# Side-chain recognition between a minibinder and LolA

The starting design was a 66-residue, three-helix minibinder directed against the outer membrane lipoprotein carrier protein LolA from Parvibaculum.

Target sequence: MRRALLVGLTVVPLALPAQAATCPMPDEIREEAVTRSFTQERHIEGMSRPLKSEGVLRAEDGRIAWHMLKPFDVETVITAEGITEAVDGGAPQPVSAGPANMGAGIARAAAALMRGQWTELETIFDVSPPVILESGEWKIMLTPVQERMKSVLGTIMVRGCEDVTHVEIGGESGDRQVIEFAPADVAP

Starting binder: MYLIFFFLFPELQHLLAALRANKNDPEIREYIESRFKEIKEFLKENGKDFLEYFEESEKKWKERMK

Computed backbone of the complex, before any changes:
């Protein structure tokens, strides 16, 4: 009598854990309009507490509104037509009679970054390839190519995920600026 | 060269507000004024248009401190 040996192999499917969503790369950012709360700190060598401000950034194509709420209510609006200030909720007033192309240039830089176009900064910075941090965030370093600009501005570090969350300026000289962005907690 | 202004503008506004908020603190005032001098010297060589804006903005902010 012939023996038939059937070895049934039951394959237990291994359920792989779902991977957390990764941050998009910084050149994949696409924003038509941005509203973010900000905090800004300047850490000064030899002083025990930083200088602080906070407010809301609103940016869209051709317009930047930097609205400080603390320590004072001041909204600065930058467009191709120039720069205005509105103090304590007052009417916007022109700040400077400088050339109209100054405002246009600033607004153009913002629009390029909102479209993930970090290479637009290569005219004045060495723009690093993105590095992925342990948190999953990307990081870019901006190093001014001119020594005079580097001595005044320092090196800039930018972090983000779906958008920019952190900007640090300086850092090696003892004085350091830190700007943090968060989703705006805007009440209608 | 207007890209430099994009990065200097947040510092300028921050320090002008800090000067007003800390007007009675001579150590903070001296630091801010020294930093303003450094920035202005750079702008004389590299950004006269932004220097005009900075000086006008500084003047208006200092008037508000009174």
């Amino acid at each position: 009598m012939r023996r038939a040996l059937l070895v049934g192999l039951t394959v237990v499917p291994l359920a792989l854990p779902a991977q957390a969503a990764t941050c998009p790369m910084p050149d994949e950012i696409r924003e038509e309009a941005v509203t973010r709360s900000f905090t800004q700190e300047r850490h000064i060598e030899g002083m025990s507490r930083p200088l602080k401000s906070e407010g809301v950034l609103r940016a869209e194509d051709g317009r930047i509104a930097w609205h400080m709420l603390k320590p004072f209510d001041v909204e600065t609006v930058i467009t191709a037509e120039g720069i205005t200030e509105a103090v304590d909720g007052g009417a916007p007033q022109p700040v400077s009679a400088g050339p109209a192309n100054m405002g246009a240039g600033i607004a153009r830089a913002a629009a390029a970054l909102m479209r993930g176009q970090w290479t637009e900064l290569e005219t004045i910075f060495d723009v690093s390839p993105p590095v992925i941090l342990e948190s999953g965030e990307w990081k870019i370093m901006l190093t001014p190519v001119q020594e005079r600009m580097k001595s005044v501005l320092g090196t800039i570090m930018v972090r983000g995920c779906e958008d920019v969350t952190h900007v640090e300026i300086g850092g090696e000289s003892g004085d350091r600026q830190v700007i943090e962005f968060a989703p705006a907690d805007v009440a209608p | 060269m207007y890209l430099i202004f994009f990065f200097l503008f947040p510092e300028l506004q921050h320090l002008l507000a800090a000067l007003r908020a800390n007007k009675n603190d001579p150590e903070i005032r001296e630091y801010i004024e020294s930093r303003f001098k450094e920035i202005k010297e750079f702008l004389k060589e590299n950004g006269k248009d932004f220097l005009e804006y900075f000086e006008e903005s500084e003047k208006k902010w200092k008037e508000r401190m009174k």

The binder's first helix laid Leu3, Phe5, Phe6, Phe7 and Phe9 against nonpolar side chains of LolA's helices and strands, while its His14 met the strand carrying LolA Leu51 and Ser53. The second helix reached LolA Arg42, Met47 and Arg148, and the third lay along LolA Glu85, Val95 and Met102.

All structures and effects here are computational, with prediction rather than an assay deciding each outcome. Each candidate was compared with its parent, the best design up to that point.

## 1. Tyr2Asp and Ile4Val

Tyr2Asp and Ile4Val, both in the first helix, were together predicted to stabilize the complex. Tyr2 had hydrogen-bonded to LolA Asn101 and rested on Met102 and Gly105. Aspartate retained only Gly105 among these but formed a salt bridge with LolA Arg108, while Val4 preserved the contact with LolA Met149. The charge pair was a plausible source of the gain, although neither replacement was tested alone. This candidate became the parent.

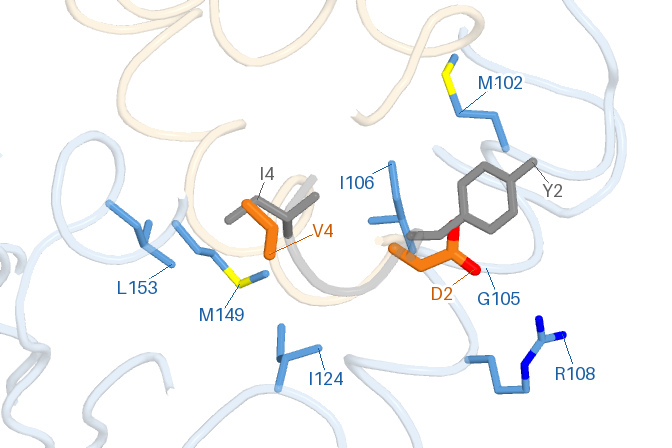
Tyr2Asp and Ile4Val near LolA Gly105, Arg108 and Met149, with old side chains gray, new ones orange and target residues blue. Here and below, any dashes link polar atoms that lie close in one sampled model; the text counts only contacts that most of the models share.

## 2. His14Asn and Ala21Ser

With His14Asn and Ala21Ser, predicted stability was essentially unchanged. Asparagine reproduced histidine's hydrogen bonds to LolA Ser53 and the Leu51 backbone, though its packing narrowed to Gln40. Ser21 stayed on LolA Phe72 but left Pro71. A compact polar group thus seemed adequate at position 14. The parent was retained.

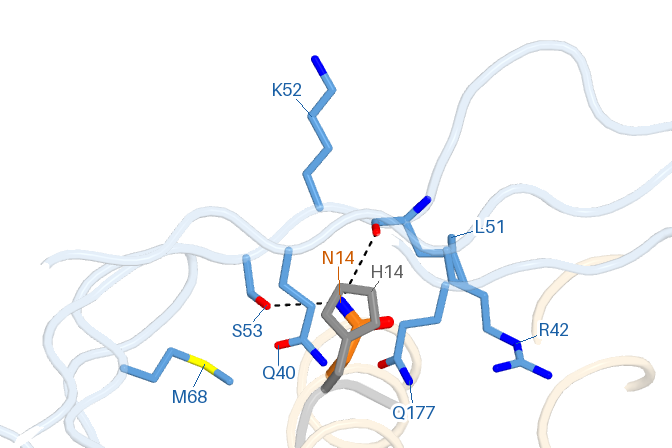
His14Asn beside LolA Gln40, Leu51 and Ser53.

## 3. Asp2Asn and Asn22Thr

The pairing of Asp2Asn with Asn22Thr was predicted to destabilize the complex. Neutral Asn2 lay against LolA Gly105 and Ile106 but lost the salt bridge to Arg108. Asn22 had only grazed LolA Leu51, and threonine found no lasting partner. Because position 22 had offered so little, the missing charge was the likelier cause.

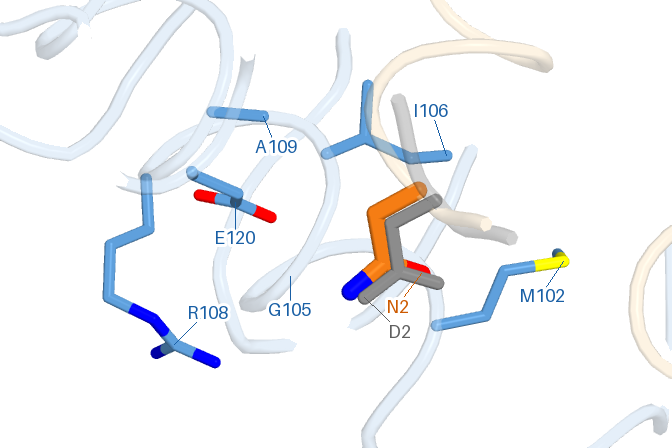
Asp2Asn near LolA Gly105, Ile106 and Arg108.

## 4. Arg35Glu and Phe50Leu

Arg35Glu in the second helix and Phe50Leu in the third were predicted to destabilize the complex strongly. Arg35 had hydrogen-bonded to the backbone of LolA Val152 while lying near the positive Arg42. Glutamate gave up that bond and paired with Arg42, but approached the negative LolA Asp175, exchanging one repulsion for another. Leu50 lost the aromatic ring's contact with LolA Met102, and some first-helix packing also disappeared.

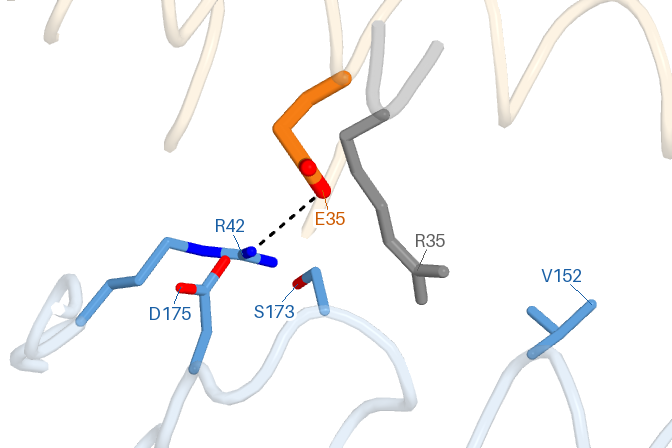
Arg35Glu among LolA Arg42, Val152 and Asp175.

## 5. Phe7Ile and His14Tyr

For Phe7Ile with His14Tyr, the prediction was a large destabilization. Ile7 held LolA Phe125 but traded Ile156 for Leu153. Tyr14 kept the bond to the LolA Leu51 backbone and added one to the Arg42 backbone, at the expense of the bond to Ser53. Nearby, the binder's Phe9 left LolA Trp66 and its Pro10 lost a backbone hydrogen bond to LolA Gln40, suggesting that the helix had shifted.

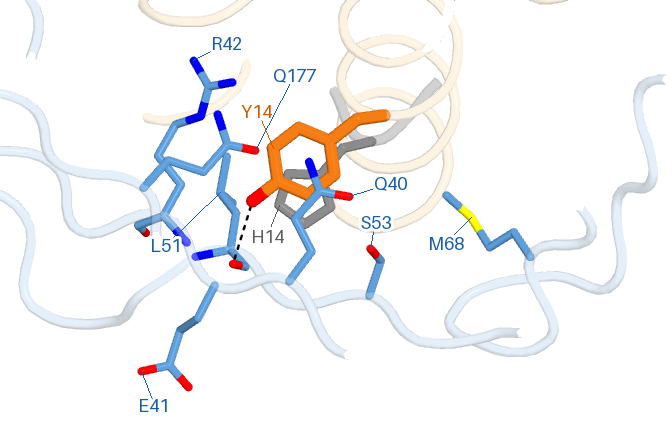
His14Tyr beside LolA Gln40, Arg42, Leu51 and Ser53.

## 6. Phe5Asp and Glu45Arg

Introducing Phe5Asp and Glu45Arg was predicted to destabilize the complex severely, and the binder adopted a different pose. Phe5 had covered LolA Ile106, whereas aspartate made no persistent contact. Glu45 had paired with LolA Arg148; in the new arrangement, arginine bonded to the backbone of LolA Gly46 instead. Either a charge facing a nonpolar surface or the reversal of a complementary charge could have disfavored the original pose.

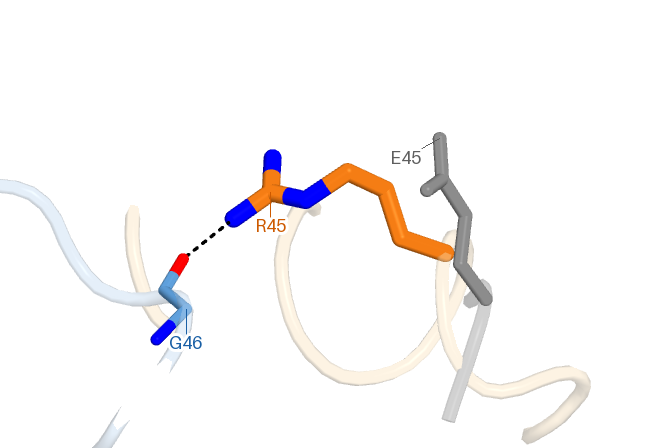
Glu45Arg near LolA Gly46, with the old binder superimposed on the new pose.

## 7. Phe7Val and Ile28Trp

Phe7Val and Ile28Trp were jointly predicted to destabilize the complex. Like isoleucine before it, Val7 touched LolA Phe125 and Leu153 but no longer reached Ile156. Trp28 extended the existing contacts with LolA Met47 and Leu51 to Ile44 and Arg49. The broader footprint brought no net benefit, perhaps because a short, branched side chain at position 7 left nonpolar space unfilled.

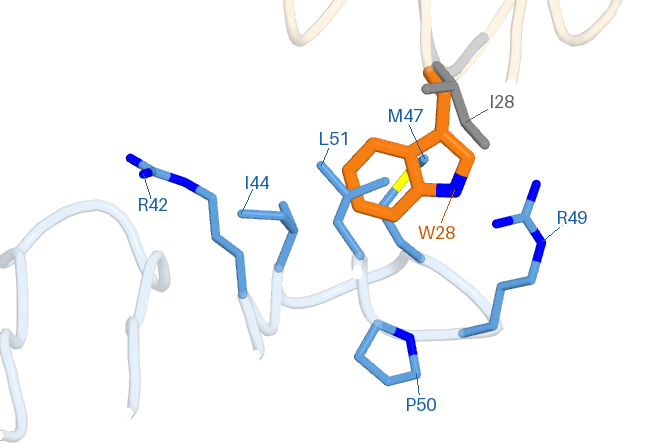
Ile28Trp against LolA Ile44, Met47, Arg49 and Leu51.

## 8. Phe6Tyr and His14Tyr

A candidate bearing Phe6Tyr and His14Tyr was predicted to destabilize the complex markedly. Tyr6 kept phenylalanine's partners, LolA Ile106, Ala109, Ala110 and Leu113, although its hydroxyl may have been poorly suited to them. Tyr14 again exchanged the hydrogen bond to LolA Ser53 for one to the Arg42 backbone, and the binder's Phe9 and Pro10 both left LolA Trp66.

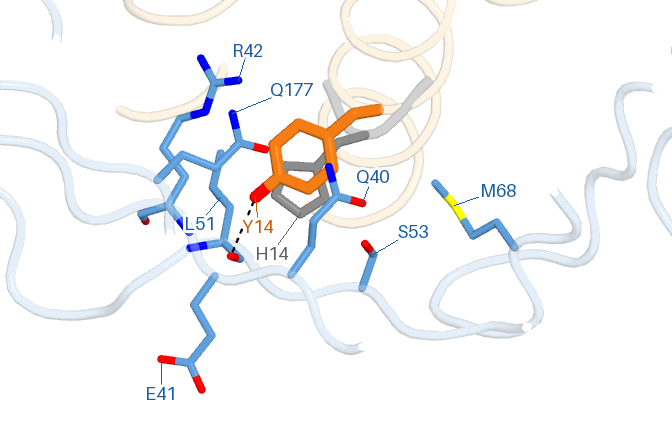
His14Tyr near LolA Gln40, Arg42 and Ser53.

## 9. Phe5Asp and Phe42Leu

Substantial destabilization was predicted when Phe5Asp accompanied Phe42Leu. Aspartate once more abandoned LolA Ile106. In the second helix, Phe42 had spanned LolA Arg148, Met149 and Val152, but leucine reached only Val152. Both replacements removed nonpolar packing, and their shares of the penalty could not be separated.

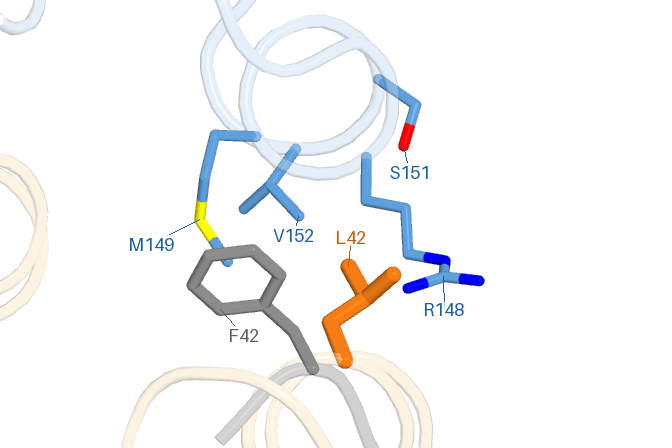
Phe42Leu beside LolA Arg148, Met149 and Val152.

## 10. Phe42Met and Glu45Tyr

Phe42Met combined with Glu45Tyr was predicted neither to stabilize nor to destabilize the complex appreciably. Unlike leucine, the longer, flexible methionine maintained contact with LolA Arg148, Met149 and Val152. Tyr45 lay against LolA Arg148 in place of the salt bridge. Reach therefore appeared more important than aromaticity at position 42, and the charge pair at position 45 was replaceable in this combination. The parent stayed in place.

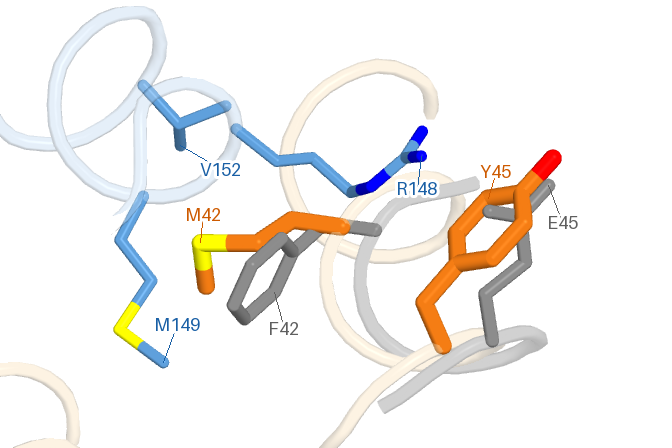
Phe42Met and Glu45Tyr against LolA Arg148, Met149 and Val152.

## 11. Val4Met and His14Tyr

Val4Met together with His14Tyr was predicted to destabilize the complex greatly. Valine had rested on LolA Met149, whereas methionine only brushed it and Ile124. Tyr14 again lacked the bond to LolA Ser53, and the binder's Phe9 and Pro10 lost their hold on LolA Trp66. A similar disturbance with three different companion replacements implicated tyrosine, whose bulk probably displaced the helix.

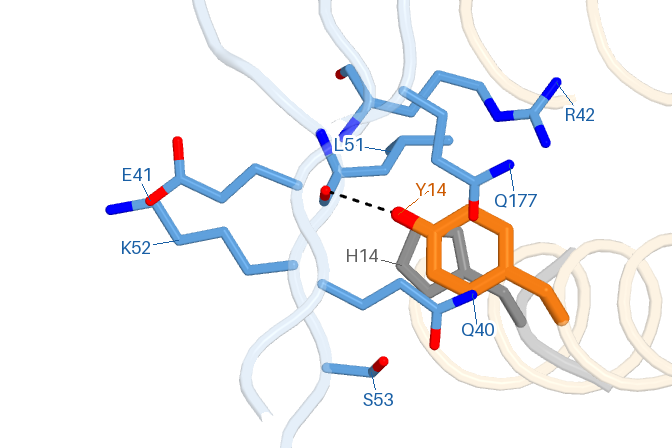
His14Tyr among LolA Gln40, Arg42, Leu51 and Ser53.

## 12. Ser57Arg and Lys60Gln

The third-helix replacements Ser57Arg and Lys60Gln left predicted stability about level. Serine had made only glancing contact with LolA Glu85 and Val95; arginine formed a salt bridge with the former and lay against the latter. Gln60, however, lost lysine's hydrogen bond to the LolA Pro94 backbone. Gain and loss may have cancelled, and neither replacement was carried forward.

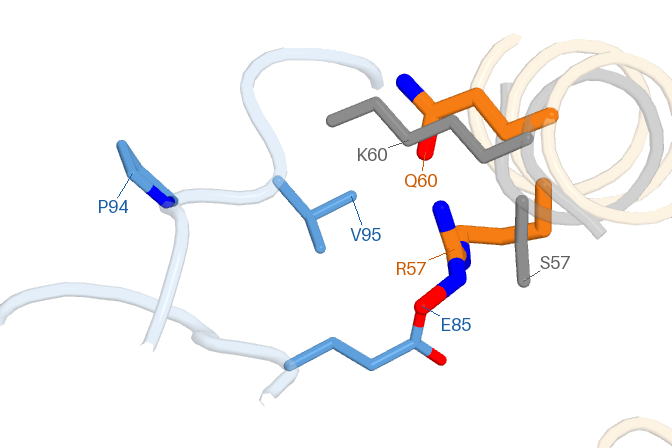
Ser57Arg and Lys60Gln near LolA Glu85, Pro94 and Val95.

## 13. Leu15Glu and Tyr31Trp

Leu15Glu and Tyr31Trp were predicted to destabilize the complex profoundly, and no reliable binding arrangement emerged. In the parent, Leu15 lightly touched LolA Arg42 and Leu51, while Tyr31 hydrogen-bonded to LolA Arg42 and Asp175 and nestled against Ile44 and Met47. Tryptophan lacks tyrosine's hydroxyl, and glutamate might have disturbed the binder's own packing, but without a dependable structure both explanations remained conjecture.

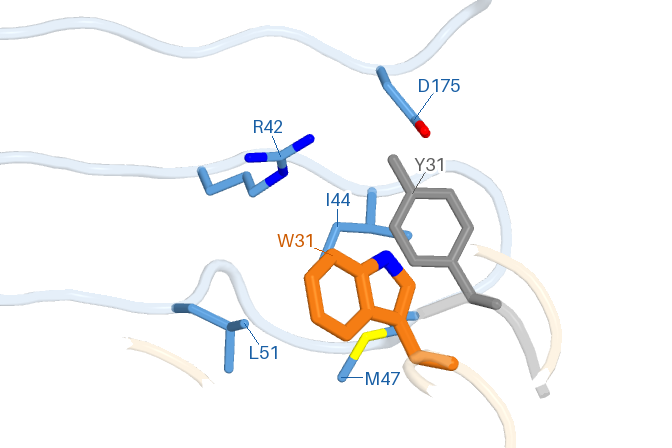
Tyr31Trp with LolA Arg42, Ile44, Met47 and Asp175.

## 14. Phe6His and Lys60Tyr

The prediction for Phe6His with Lys60Tyr was a less stable complex. His6 retained LolA Ala109 and Ala110 but lost Ile106 and Leu113, as might be expected of a smaller, more polar ring on a hydrophobic surface. Tyr60 exchanged the bond to LolA Pro94 for contact with Gln93. That bond had also been lost in the neutral candidate 12, making position 6 the likelier source of the penalty.

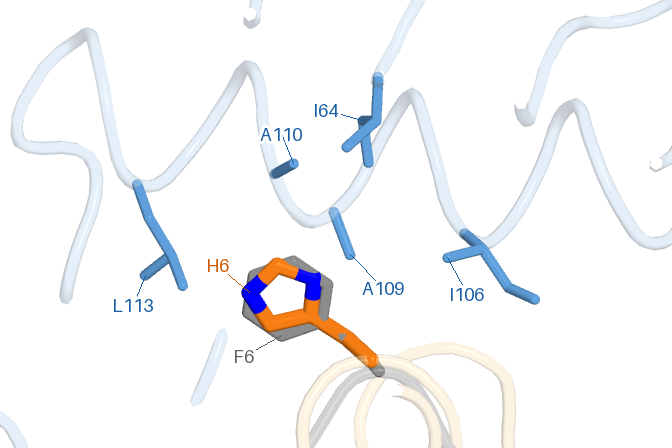
Phe6His facing LolA Ile106, Ala109, Ala110 and Leu113.

## 15. Ala18Met and Arg35Glu

Ala18Met and Arg35Glu had little net effect on predicted stability. Methionine extended alanine's contact with LolA Leu51 to Lys52 and Pro71, and Glu35 again paired with LolA Arg42 while lying near Asp175. Since glutamate was tolerated here, Phe50Leu became the more probable cause of the loss in candidate 4, unless Met18 was masking a cost. The parent was kept.

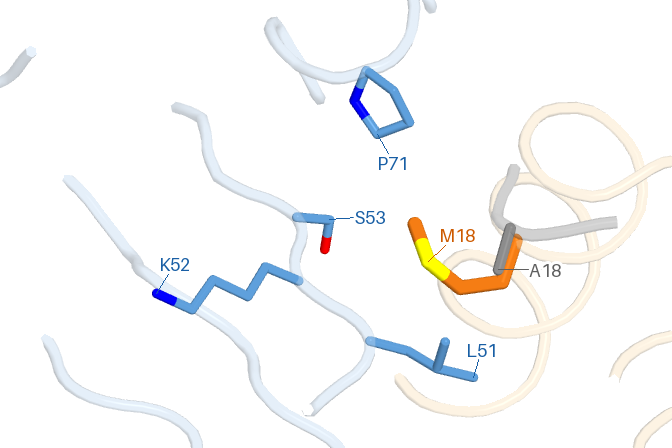
Ala18Met beside LolA Leu51, Lys52 and Pro71.

## 16. Pro10Ile and Glu56Ala

Pro10Ile in the first helix and Glu56Ala in the third were predicted to stabilize the complex. Ile10 kept proline's contacts with LolA Trp66 and Ile179, though not its backbone bond to Gln40, and Ala56 remained on LolA Val95. The surrounding packing rearranged, with the binder's Leu3 and Phe7 gaining LolA Leu113. Isoleucine restores a backbone NH and may have permitted a more regular helix, but the contacts alone did not explain the gain or divide it between the replacements. Both were carried forward.

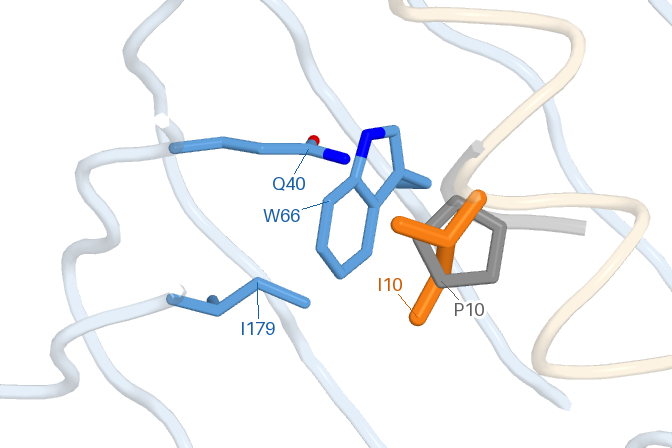
Pro10Ile beside LolA Gln40, Trp66 and Ile179.

## The resulting design

Candidate 16 was the best overall, carrying Tyr2Asp, Ile4Val, Pro10Ile and Glu56Ala. Its interface was modelled with confidence, and it was predicted to form a far more stable complex than the starting design.

Final binder: MDLVFFFLFIELQHLLAALRANKNDPEIREYIESRFKEIKEFLKENGKDFLEYFEASEKKWKERMK

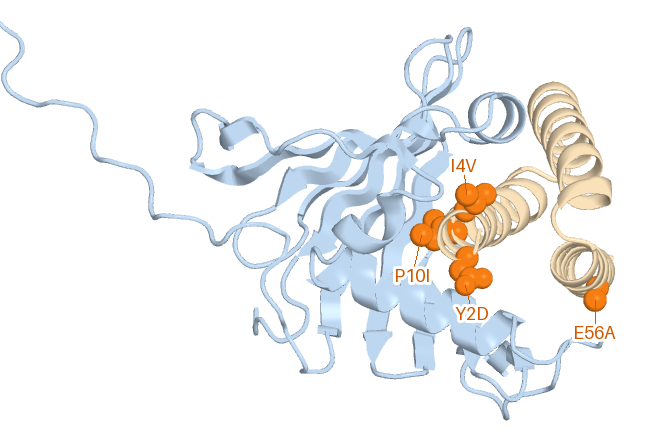
The final complex, with LolA pale blue, the binder pale orange and side chains that differ from the start shown as orange spheres.

## What LolA asked of a binder

Because replacements came in pairs, preferences at single positions remained inferences. The predictions favored a hydrophobic first helix, with phenylalanines at binder positions 5, 6 and 7 covering LolA Ile106, Leu113 and Ile156, and Phe9 and Ile10 against LolA Trp66. Position 14 suited a compact polar residue, histidine or asparagine, able to bond to LolA Ser53 and the Leu51 backbone. Aspartate was favored at position 2, although its salt bridge to LolA Arg108 was absent from the final model.

Elsewhere, the predictions favored keeping Tyr31 bonded to LolA Arg42 and Asp175, a long nonpolar side chain at position 42 against LolA Met149 and Val152, and Phe50 on LolA Met102. They argued against tyrosine at position 14, aspartate at 5, polar rings at 6, shorter branched residues at 7, leucine at 42 or 50, and the combinations of Leu15Glu with Tyr31Trp and Phe5Asp with Glu45Arg. New salt bridges from positions 35 and 57 brought no net predicted gain in the pairs tried.